# Notebook: a three-helix minibinder against tRNA pseudouridine synthase A

The target is tRNA pseudouridine synthase A from Bacteroidota; the sequence used may be one domain of it.

Target sequence: MRIENLDKNTNKLRYFIAFSYNGASFFGFQIQPNEISVQETLEKALSTLLREDIKITGAGRTDTGVHAKKMYAHFETSNVLGDQLVHKLNSFLPPSIAVQEVFQVSKDLHARFSALYRTYEYYISLKKNPFTENSAWQLWRKKLDIDAMNKACEILFQYKDFTSFAKLHTDNKTNFCEMKKAVWEQRGDELVLTISADRFLRNMVRAIVGTMVEVGTGKIKPEDIHDIIEKKNRNAAGTSAPAHGLYLVDVGYNFDN

Starting binder, 86 residues: MSEELLKKLRRLAATYVEMNAQDKEQLKNIVNDKELFAIFIDFVLKLFKDKYGEEAKNVTPEDVRKEILRYVRKNYRELLEYPGLQ

The two are predicted to dock like this:
């Protein structure tokens, strides 16, 4: 019976793949395959080695030019994967993508929906620095009041509706996020935001950073963050910060289940 | 293949050669190890066919290999250990 054959195709195993990428590398060559994403690159690499059409599902989307120090995706395969897969992947993937781990997980663990939190860092260079031009936002011309920026960050915890930092005209069912961390720290000549939530909206961290820089320059007061959030309108927030200063640094899961 | 499609294949081949040339030892290993080179060729071919669909259905691994070697011979000739190997 054909129905039994369909039911018996459940022997695929689910794997997580952990990887890093430099979001700027695809633009540095002037060759414009504008549609080649990190996701496509990894799918085709896995498909080549496993001789199977592999689709991956990431923990989220990152904007063009955003970096990842640790991103997760899941995929399913009929193969039992061996110890050499990571080494083989890294042997022909561009240096701008590095696979860190591949490991089996429960069929129920989903890279996007099972994630408990995401953590980003945003890097601002406070002195002109040619070595961070593609990895940090150069704001050496501005004096930033870091204490004011951190006062503004504390206000984020009083809210759950972040519509004012969401990209316009999205069909999201809700713009609710649970903020878990938001703090600016100076690390030498760099100013670094660490921000963590259960989820982030498209462009949200870059919109927050842009707005916090307006706080830092004194264009707006920390308390103005209340008014911005309560307007529930992207136009109330500042211009989005550049993508090249933003890094996804962690995605949290409970792998024990 | 058409001249337009060949131009597109050349661009993609050049892209992935240049990305790997950021680490010259990696590019050297790719082009001089027969197994790894075959994997790299298949990888570039899959990317190309995924991007261009039916237009690219008749593009072969040999087409990709030729365009990779064309670019490497022009720009990274010193990395080829066996120029007459092929």
């Amino acid at each position: 019976m054909r129905i039994e054959n369909l039911d018996k195709n459940t022997n695929k195993l689910r794997y997580f793949i952990a990887f890093s990428y430099n979001g700027a590398s695809f633009f540095g060559f002037q060759i414009q395959p504008n549609e080649i994403s990190v996701q496509e690159t990894l799918e085709k690499a896995l498909s080549t080695l496993l001789r199977e059409d592999i689709k991956i599902t990431g923990a989220g989307r990152t904007d063009t030019g955003v970096h990842a120090k640790k991103m997760y995706a899941h995929f399913e395969t009929s193969n039992v994967l061996g110890d050499q897969l990571v080494h083989k992947l890294n042997s022909f993937l561009p240096p701008s993508i590095a696979v860190q781990e591949v490991f089996q997980v429960s069929k129920d663990l989903h890279a996007r929906f099972s994630a408990l939190y995401r953590t980003y860092e945003y890097y601002i260079s406070l002195k002109k620095n040619p070595f961070t031009e593609n990895s940090a936002w150069q704001l050496w011309r501005k004096k930033l009041d870091i204490d004011a920026m951190n006062k503004a960050c504390e206000i984020l915890f009083q809210y759950k509706d972040f519509t004012s930092f969401a990209k316009l005209h999205t069909d999201n069912k809700t713009n609710f996020c649970e903020m878990k961390k938001a703090v600016w720290e100076q690390r030498g000549d760099e100013l670094v935001l660490t921000i963590s939530a259960d989820r982030f909206l498209r462009n949200m961290v870059r919109a927050i950073v842009g707005t916090m820089v307006e706080v830092g320059t004194g264009k707006i007061k920390p308390e103005d963050i209340h008014d911005i959030i309560e307007k529930k309108n992207r136009n109330a927030a500042g211009t989005s910060a550049p993508a090249h200063g933003l890094y996804l640094v962690d995605v949290g899961y409970n792998f024990d289940n | 293949m058409s001249e337009e499609l060949l131009k597109k294949l050349r661009r993609l081949a050049a892209t992935y050669v240049e990305m790997n040339a950021q680490d010259k030892e990696q590019l050297k290993n790719i082009v001089n190890d027969k197994e790894l080179f075959a994997i790299f060729i298949d990888f570039v071919l899959k990317l190309f066919k995924d991007k261009y669909g039916e237009e690219a259905k008749n593009v072969t691994p040999e087409d990709v290999r030729k365009e990779i070697l064309r670019y490497v011979r022009k720009n990274y000739r010193e990395l080829l250990e066996y120029p007459g190997l092929q």

Nothing here was tested at the bench: the structures and every effect on binding are a model's predictions.

## Helices 3 and 1 near Phe92 and Pro94

The first mutant carries Phe40→Trp, on helix 3 of the binder. In the starting design, which is the current lead, Phe40 only grazes the target's Phe92. The calculation sees no real difference between the two designs, so the lead stays as it is. Trp40 does rest more fully against target Phe92, as a larger aromatic ring might, but the added contact brings no predicted gain. The contacts don't show why.

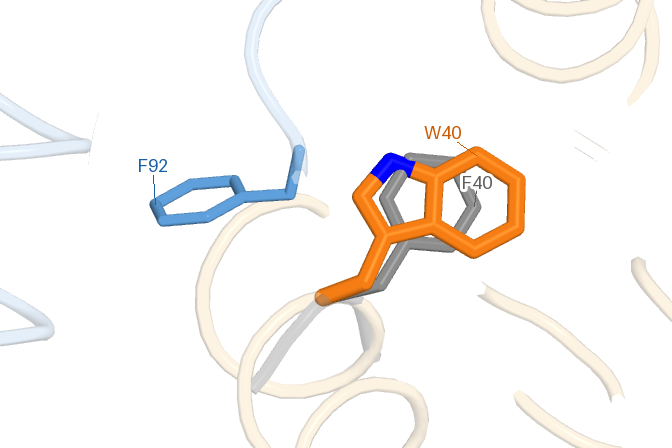
Close-up of Phe40→Trp beside target Phe92, with the old side chain in gray, the new one in orange and the target's residues in blue. The close-ups each come from a single predicted structure, whose polar contacts are dashed; the description keeps to bonds found in a majority of the models.

The next mutant changes helix 1 with Tyr16→Lys. Tyr16 hydrogen-bonds to the target's Thr41 and lies against its Pro94. The edit is strongly disfavored by the calculation, and the lead is kept. The model finds no position for the mutant that it trusts, so there are no new contacts to compare. A likely reason is that lysine swaps an aromatic ring for a flexible, charged chain, which is a poor match for proline.

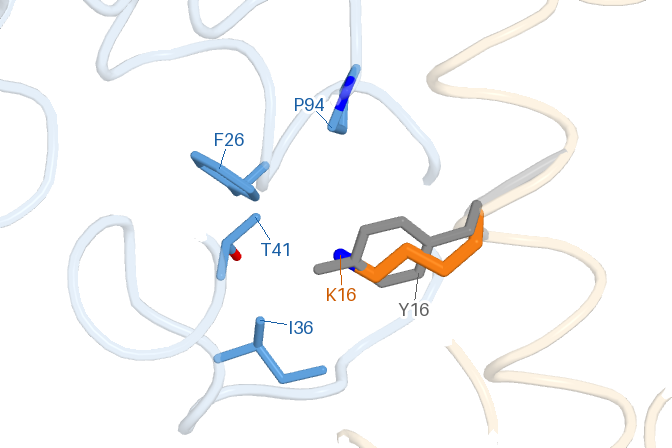
Close-up of Tyr16→Lys, laid onto the earlier design's pose, with target residues Phe26, Ile36, Thr41 and Pro94.

## Helix 3 over Lys44 and Ser47

Two helix 3 edits come together in the next mutant: Leu36→Ala + Lys46→Arg. Leu36 sits against the target's Ser91 and Phe92, while Lys46 lies over its Lys44, Ser47 and Thr48. The pair is predicted to bind worse than the current lead and is dropped. Neither new residue is placed with confidence. Alanine offers less greasy surface than leucine, and arginine keeps a positive charge near target Lys44; either could contribute, but the pair can't be separated here.

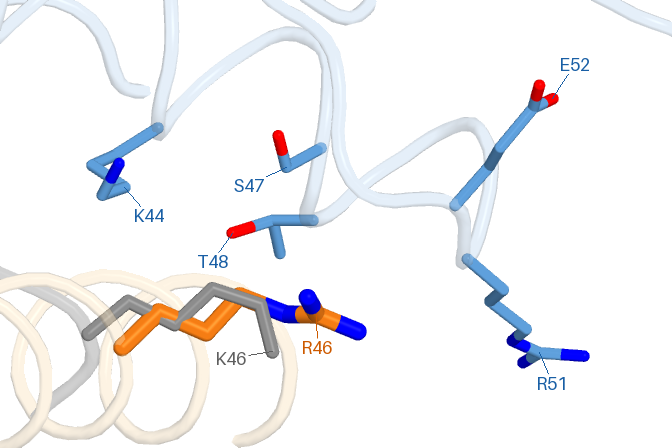
Close-up of Lys46→Arg with target residues Lys44, Ser47, Thr48, Arg51 and Glu52.

Lys46 is then edited alone, as Lys46→Leu, starting again from its contacts with target Lys44, Ser47 and Thr48. This mutant is expected to be a much stronger binder, and it becomes the current lead. Leu46 still covers target Lys44 and Ser47, though it no longer reaches Thr48. The gain probably comes from removing a positive charge that faced the target's own lysine, since the contacts themselves are slightly fewer.

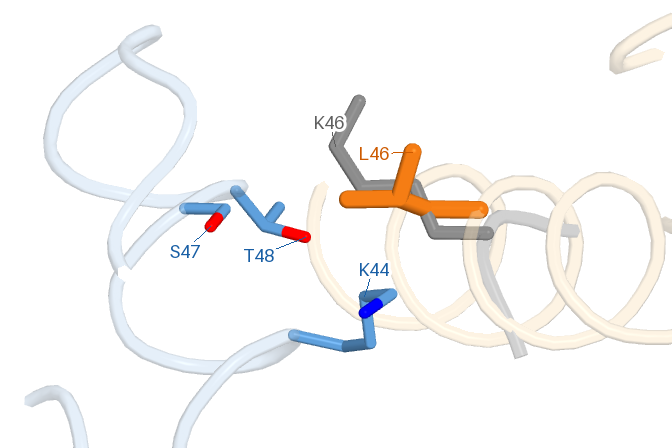
Close-up of Lys46→Leu with target residues Lys44, Ser47 and Thr48.

Further along the same helix, Lys51→Leu replaces a lysine that makes only slight contact with the target's Glu35. The computed result is a much weaker binder, so Leu46 stays in the lead without this addition. The model can't settle on a pose. One plausible reason is charge: lysine suits a neighboring glutamate, and leucine has nothing to offer it. With so light a contact, that explains the size of the loss only in part.

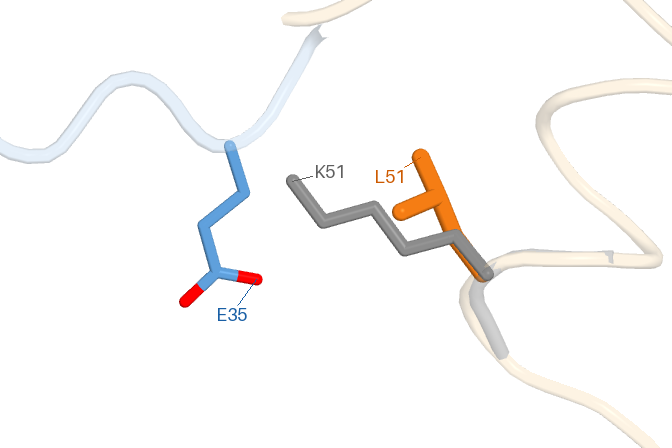
Close-up of Lys51→Leu, laid onto the earlier design's pose, with target Glu35.

## Helices 1 and 2 along the Phe92 to Pro95 stretch

Asn20→Met + Gln26→Met alters two helices at once. On helix 1, Asn20 brushes the target's Phe92, Leu93, Pro94 and Pro95. On helix 2, Gln26 hydrogen-bonds to the target's backbone at Asn90, Ser91 and Leu93. The double mutant is predicted to bind better and is carried forward as the current lead.

Met20 now rests on target Phe92, Leu93 and Pro94, and Met26 on Ser91, Phe92, Leu93 and Pro95. Binder Met19 also gains target Ile36, while Tyr16 loses Pro94 and Leu36 loses Phe92. Two flexible, uncharged side chains probably suit this largely greasy stretch better than two polar ones, even at the cost of the hydrogen bonds. How the gain divides between them is unknown.

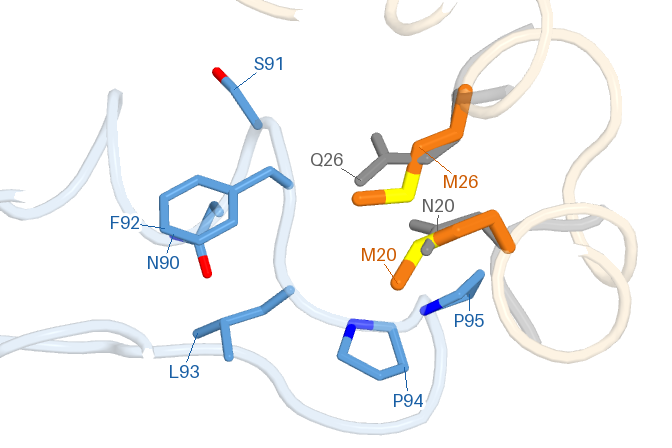
Close-up of Asn20→Met and Gln26→Met with target residues Asn90, Ser91, Phe92, Leu93, Pro94 and Pro95.

Met20→Gln next tests one of those positions alone, in the new lead, where Met20 covers target Phe92, Leu93 and Pro94. The calculation disfavors it heavily, and Met20 remains. The glutamine mutant has no pose the model trusts. Glutamine is close to methionine in length but polar, so the likely fault is polarity placed against greasy target residues.

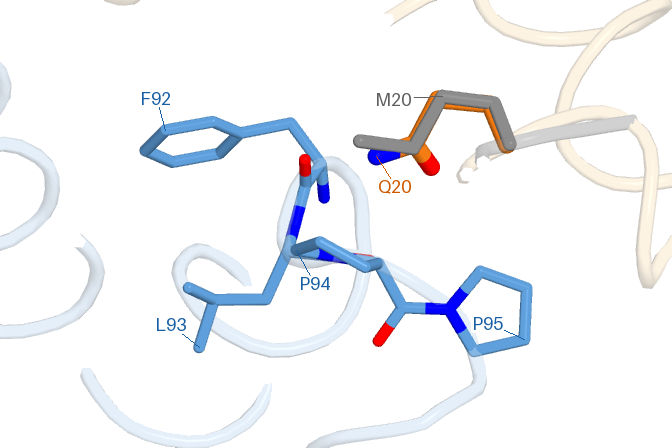
Close-up of Met20→Gln, laid onto the earlier design's pose, with target residues Phe92, Leu93, Pro94 and Pro95.

## Phe43 and the end of helix 1

Phe43→Tyr adds a single hydroxyl group to a helix 3 residue with many neighbors: the target's Thr41, Lys44, Ala45, Thr48 and Phe92. This mutant is expected to bind far more weakly, and the lead is unchanged. No reliable placement emerges for Tyr43. The ring is still there, so the extra polar group, or the room it needs, is the probable difficulty.

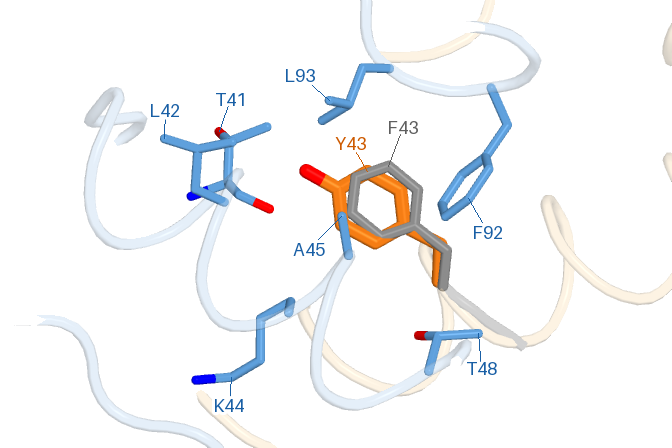
Close-up of Phe43→Tyr, laid onto the earlier design's pose, with target residues Thr41, Leu42, Lys44, Ala45, Thr48, Phe92 and Leu93.

At the end of helix 1, Gln22→Ile replaces a polar side chain that lightly touches the target's Ser25 and Pro95. The mutant is predicted to bind much worse, and Gln22 is retained. Ile22 holds no steady contact with the target, and the whole pose shifts. Met19 loses target Ile36, and Met26 loses Ser91 and Phe92. Isoleucine can't make the polar interactions open to glutamine near a serine, which may be why the position suffers.

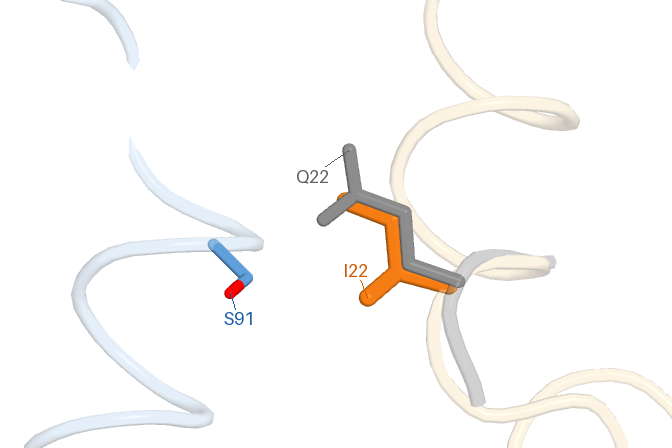
Close-up of Gln22→Ile, with the old binder laid onto the new pose, showing target Ser91.

Met20→Phe returns to the residue that sits on target Phe92, Leu93 and Pro94, this time keeping it greasy but making it a rigid ring. It too is rated far below the current lead, which keeps its methionine. The model offers no dependable pose. Since phenylalanine is not polar, shape is the likelier problem: a bulky ring may not fit where a slender, flexible chain does.

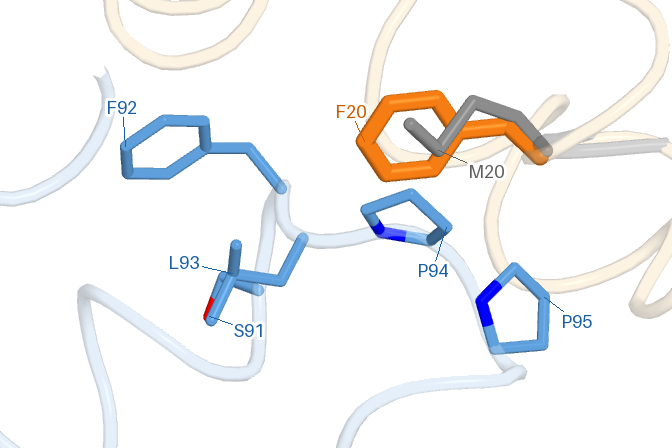
Close-up of Met20→Phe, laid onto the earlier design's pose, with target residues Ser91, Phe92, Leu93, Pro94 and Pro95.

Gln22→Val puts a smaller greasy residue at the position that grazes target Ser25 and Pro95. The calculation disfavors this mutant as well, though less severely than the isoleucine version, and the lead stands. Val22 finds a new neighbor in target Phe27. Elsewhere, however, Met19 loses target Ile36, Ile30 loses Phe92 and Leu47 loses Glu40. One greasy contact apparently doesn't repay the loss of a polar side chain and of those three contacts.

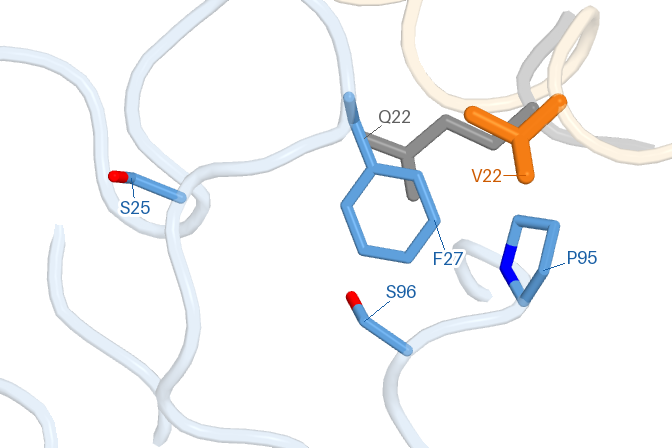
Close-up of Gln22→Val with target residues Ser25, Phe27, Pro95 and Ser96.

## Helix 3 from Phe40 to Asp50

Phe40→Tyr + Leu46→Met combines two modest changes. Phe40 just reaches the target's Phe92, and Leu46 covers Lys44 and Ser47. Together they are predicted to make a far weaker binder, and neither is kept. With no trustworthy pose, the contacts can't say which edit does the harm. Methionine is uncharged, like leucine, so charge doesn't account for a loss at position 46.

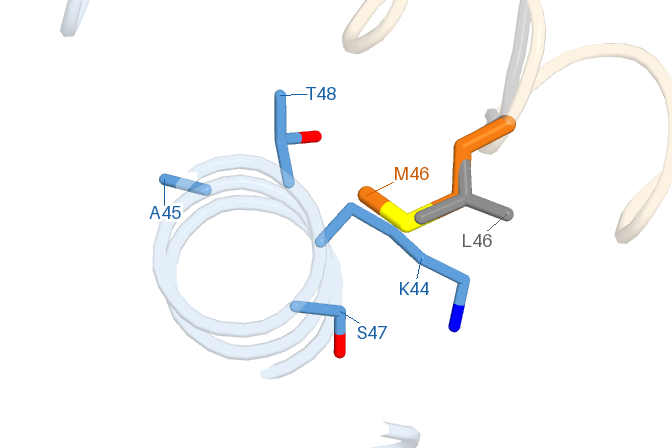
Close-up of Leu46→Met, laid onto the earlier design's pose, with target residues Lys44, Ala45, Ser47 and Thr48.

Another pair follows: Phe43→Met + Asp50→Glu. Phe43 touches target Thr41, Lys44, Ala45, Thr48 and Phe92. Asp50 forms a salt bridge with the target's Lys44, although the like charge of target Glu40 is close by. The double mutant scores as a much poorer binder in the prediction, and the lead is retained. Neither residue has a confident placement. Methionine removes a ring, and glutamate keeps the charge on a longer chain; this mutant alone can't apportion the blame.

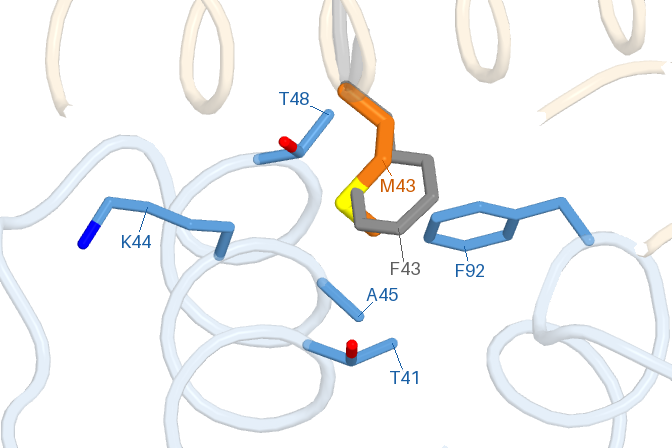
Close-up of Phe43→Met, laid onto the earlier design's pose, with target residues Thr41, Lys44, Ala45, Thr48 and Phe92.

Leu46→Trp keeps the side chain greasy over target Lys44 and Ser47 but makes it much larger. The predicted binding falls sharply, so Leu46 stays. The model can't place the mutant with any certainty. Bulk is the simplest suspect, as tryptophan brings no charge to the site.

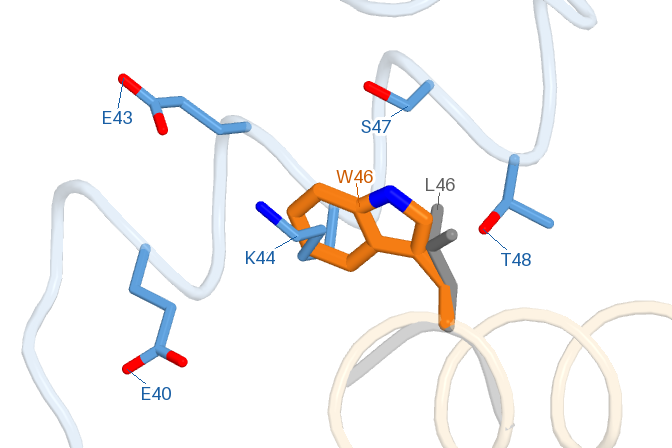
Close-up of Leu46→Trp, laid onto the earlier design's pose, with target residues Glu40, Glu43, Lys44, Ser47 and Thr48.

## Gln22, Phe43 and Tyr16

Gln22→Asn keeps the amide group beside target Ser25 and Pro95 but shortens the chain that carries it. This is expected to be a much weaker binder than the current lead, and the edit is discarded. Again no pose is convincing. Reach is a reasonable explanation: the polar group is the same, but asparagine holds it closer to the helix.

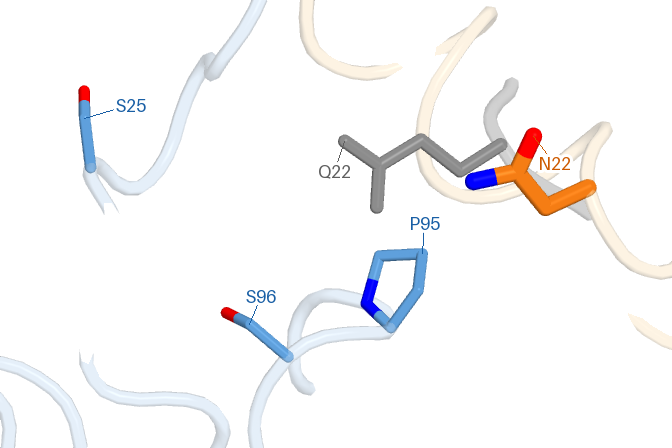
Close-up of Gln22→Asn with target residues Ser25, Pro95 and Ser96.

Phe43→Met now appears by itself, with Asp50 left alone. The old ring again has target Thr41, Lys44, Ala45, Thr48 and Phe92 around it. The calculation strongly disfavors the mutant, and Phe43 remains. Its pose is not trusted either. This edit is therefore enough to cause a large predicted loss without any change at Asp50. Methionine is greasy but lacks an aromatic ring, which is probably what the site misses.

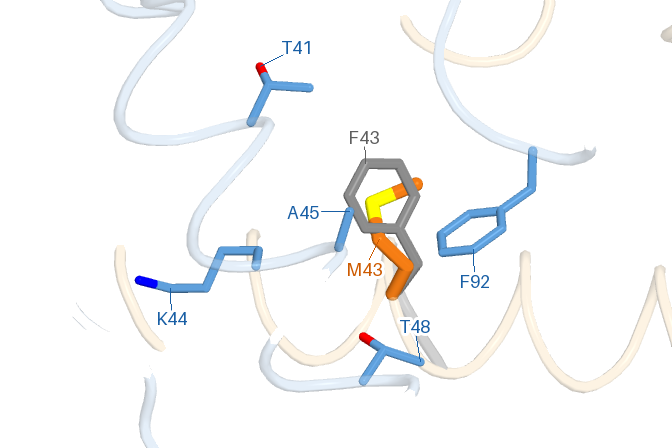
Close-up of Phe43→Met alone, laid onto the earlier design's pose, with target residues Thr41, Lys44, Ala45, Thr48 and Phe92.

Tyr16→Trp revisits helix 1. In the current lead, Tyr16 touches only the target's Ile36. The tryptophan mutant is predicted to bind better and becomes the new lead. Trp16 keeps Ile36 and adds target Thr41 and Pro94, while Met26 gives up Ser91 and Phe92. The larger aromatic surface probably outweighs what is lost at Met26.

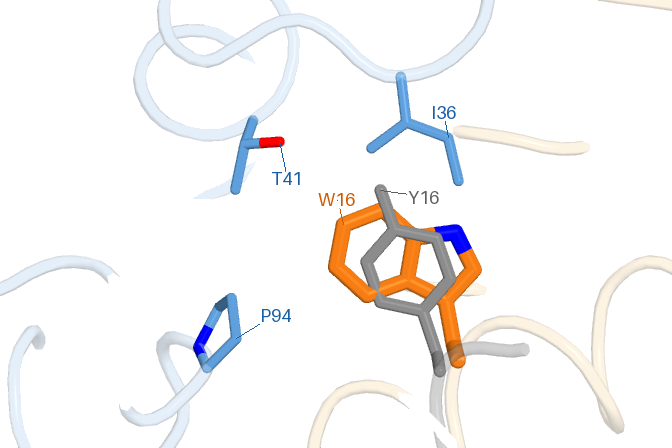
Close-up of Tyr16→Trp with target residues Ile36, Thr41 and Pro94.

This last lead is the best design overall. It differs from the start by Tyr16→Trp, Asn20→Met, Gln26→Met and Lys46→Leu, and it is predicted to bind far better, with a confidently modelled interface.

Final binder: MSEELLKKLRRLAATWVEMMAQDKEMLKNIVNDKELFAIFIDFVLLLFKDKYGEEAKNVTPEDVRKEILRYVRKNYRELLEYPGLQ

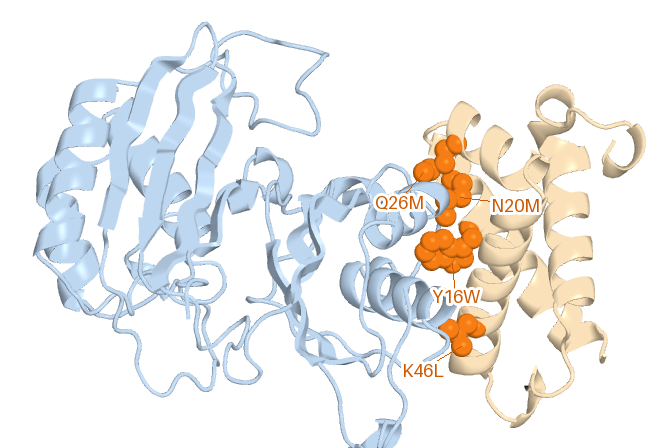
The whole final complex, with the target in pale blue, the binder in pale orange and the side chains that differ from the start as orange spheres.

## What this target wants from a binder

The predictions favor a largely greasy surface with a few well-placed polar and charged residues. On helix 1, position 16 wants a broad aromatic ring against target Ile36, Thr41 and Pro94; lysine fares badly there. Position 20 favors methionine over both glutamine and phenylalanine, so it seems to need a chain that is greasy and also slender. Met26, on helix 2, looks helpful near target Leu93, Pro94 and Pro95, but it was only tried together with Met20.

On helix 3, Phe43 is the most demanding position: neither a tyrosine nor a methionine is tolerated in the predictions. Position 46 favors leucine over lysine beside target Lys44, and tryptophan appears too large. Arginine and methionine were tried there only alongside other edits, so their own effects remain open.

Polar residues still have a place. Gln22, modelled with a hydrogen bond to target Ser25 in the final design, is favored over isoleucine, valine and asparagine. Lys51, near target Glu35, is also best left alone. Asp50 pairs with target Lys44 and seems worth keeping, although no mutant tests it by itself. For this target, the predictions favor adding greasy surface where the target is greasy, matching its charges, and avoiding extra bulk where the fit is already close.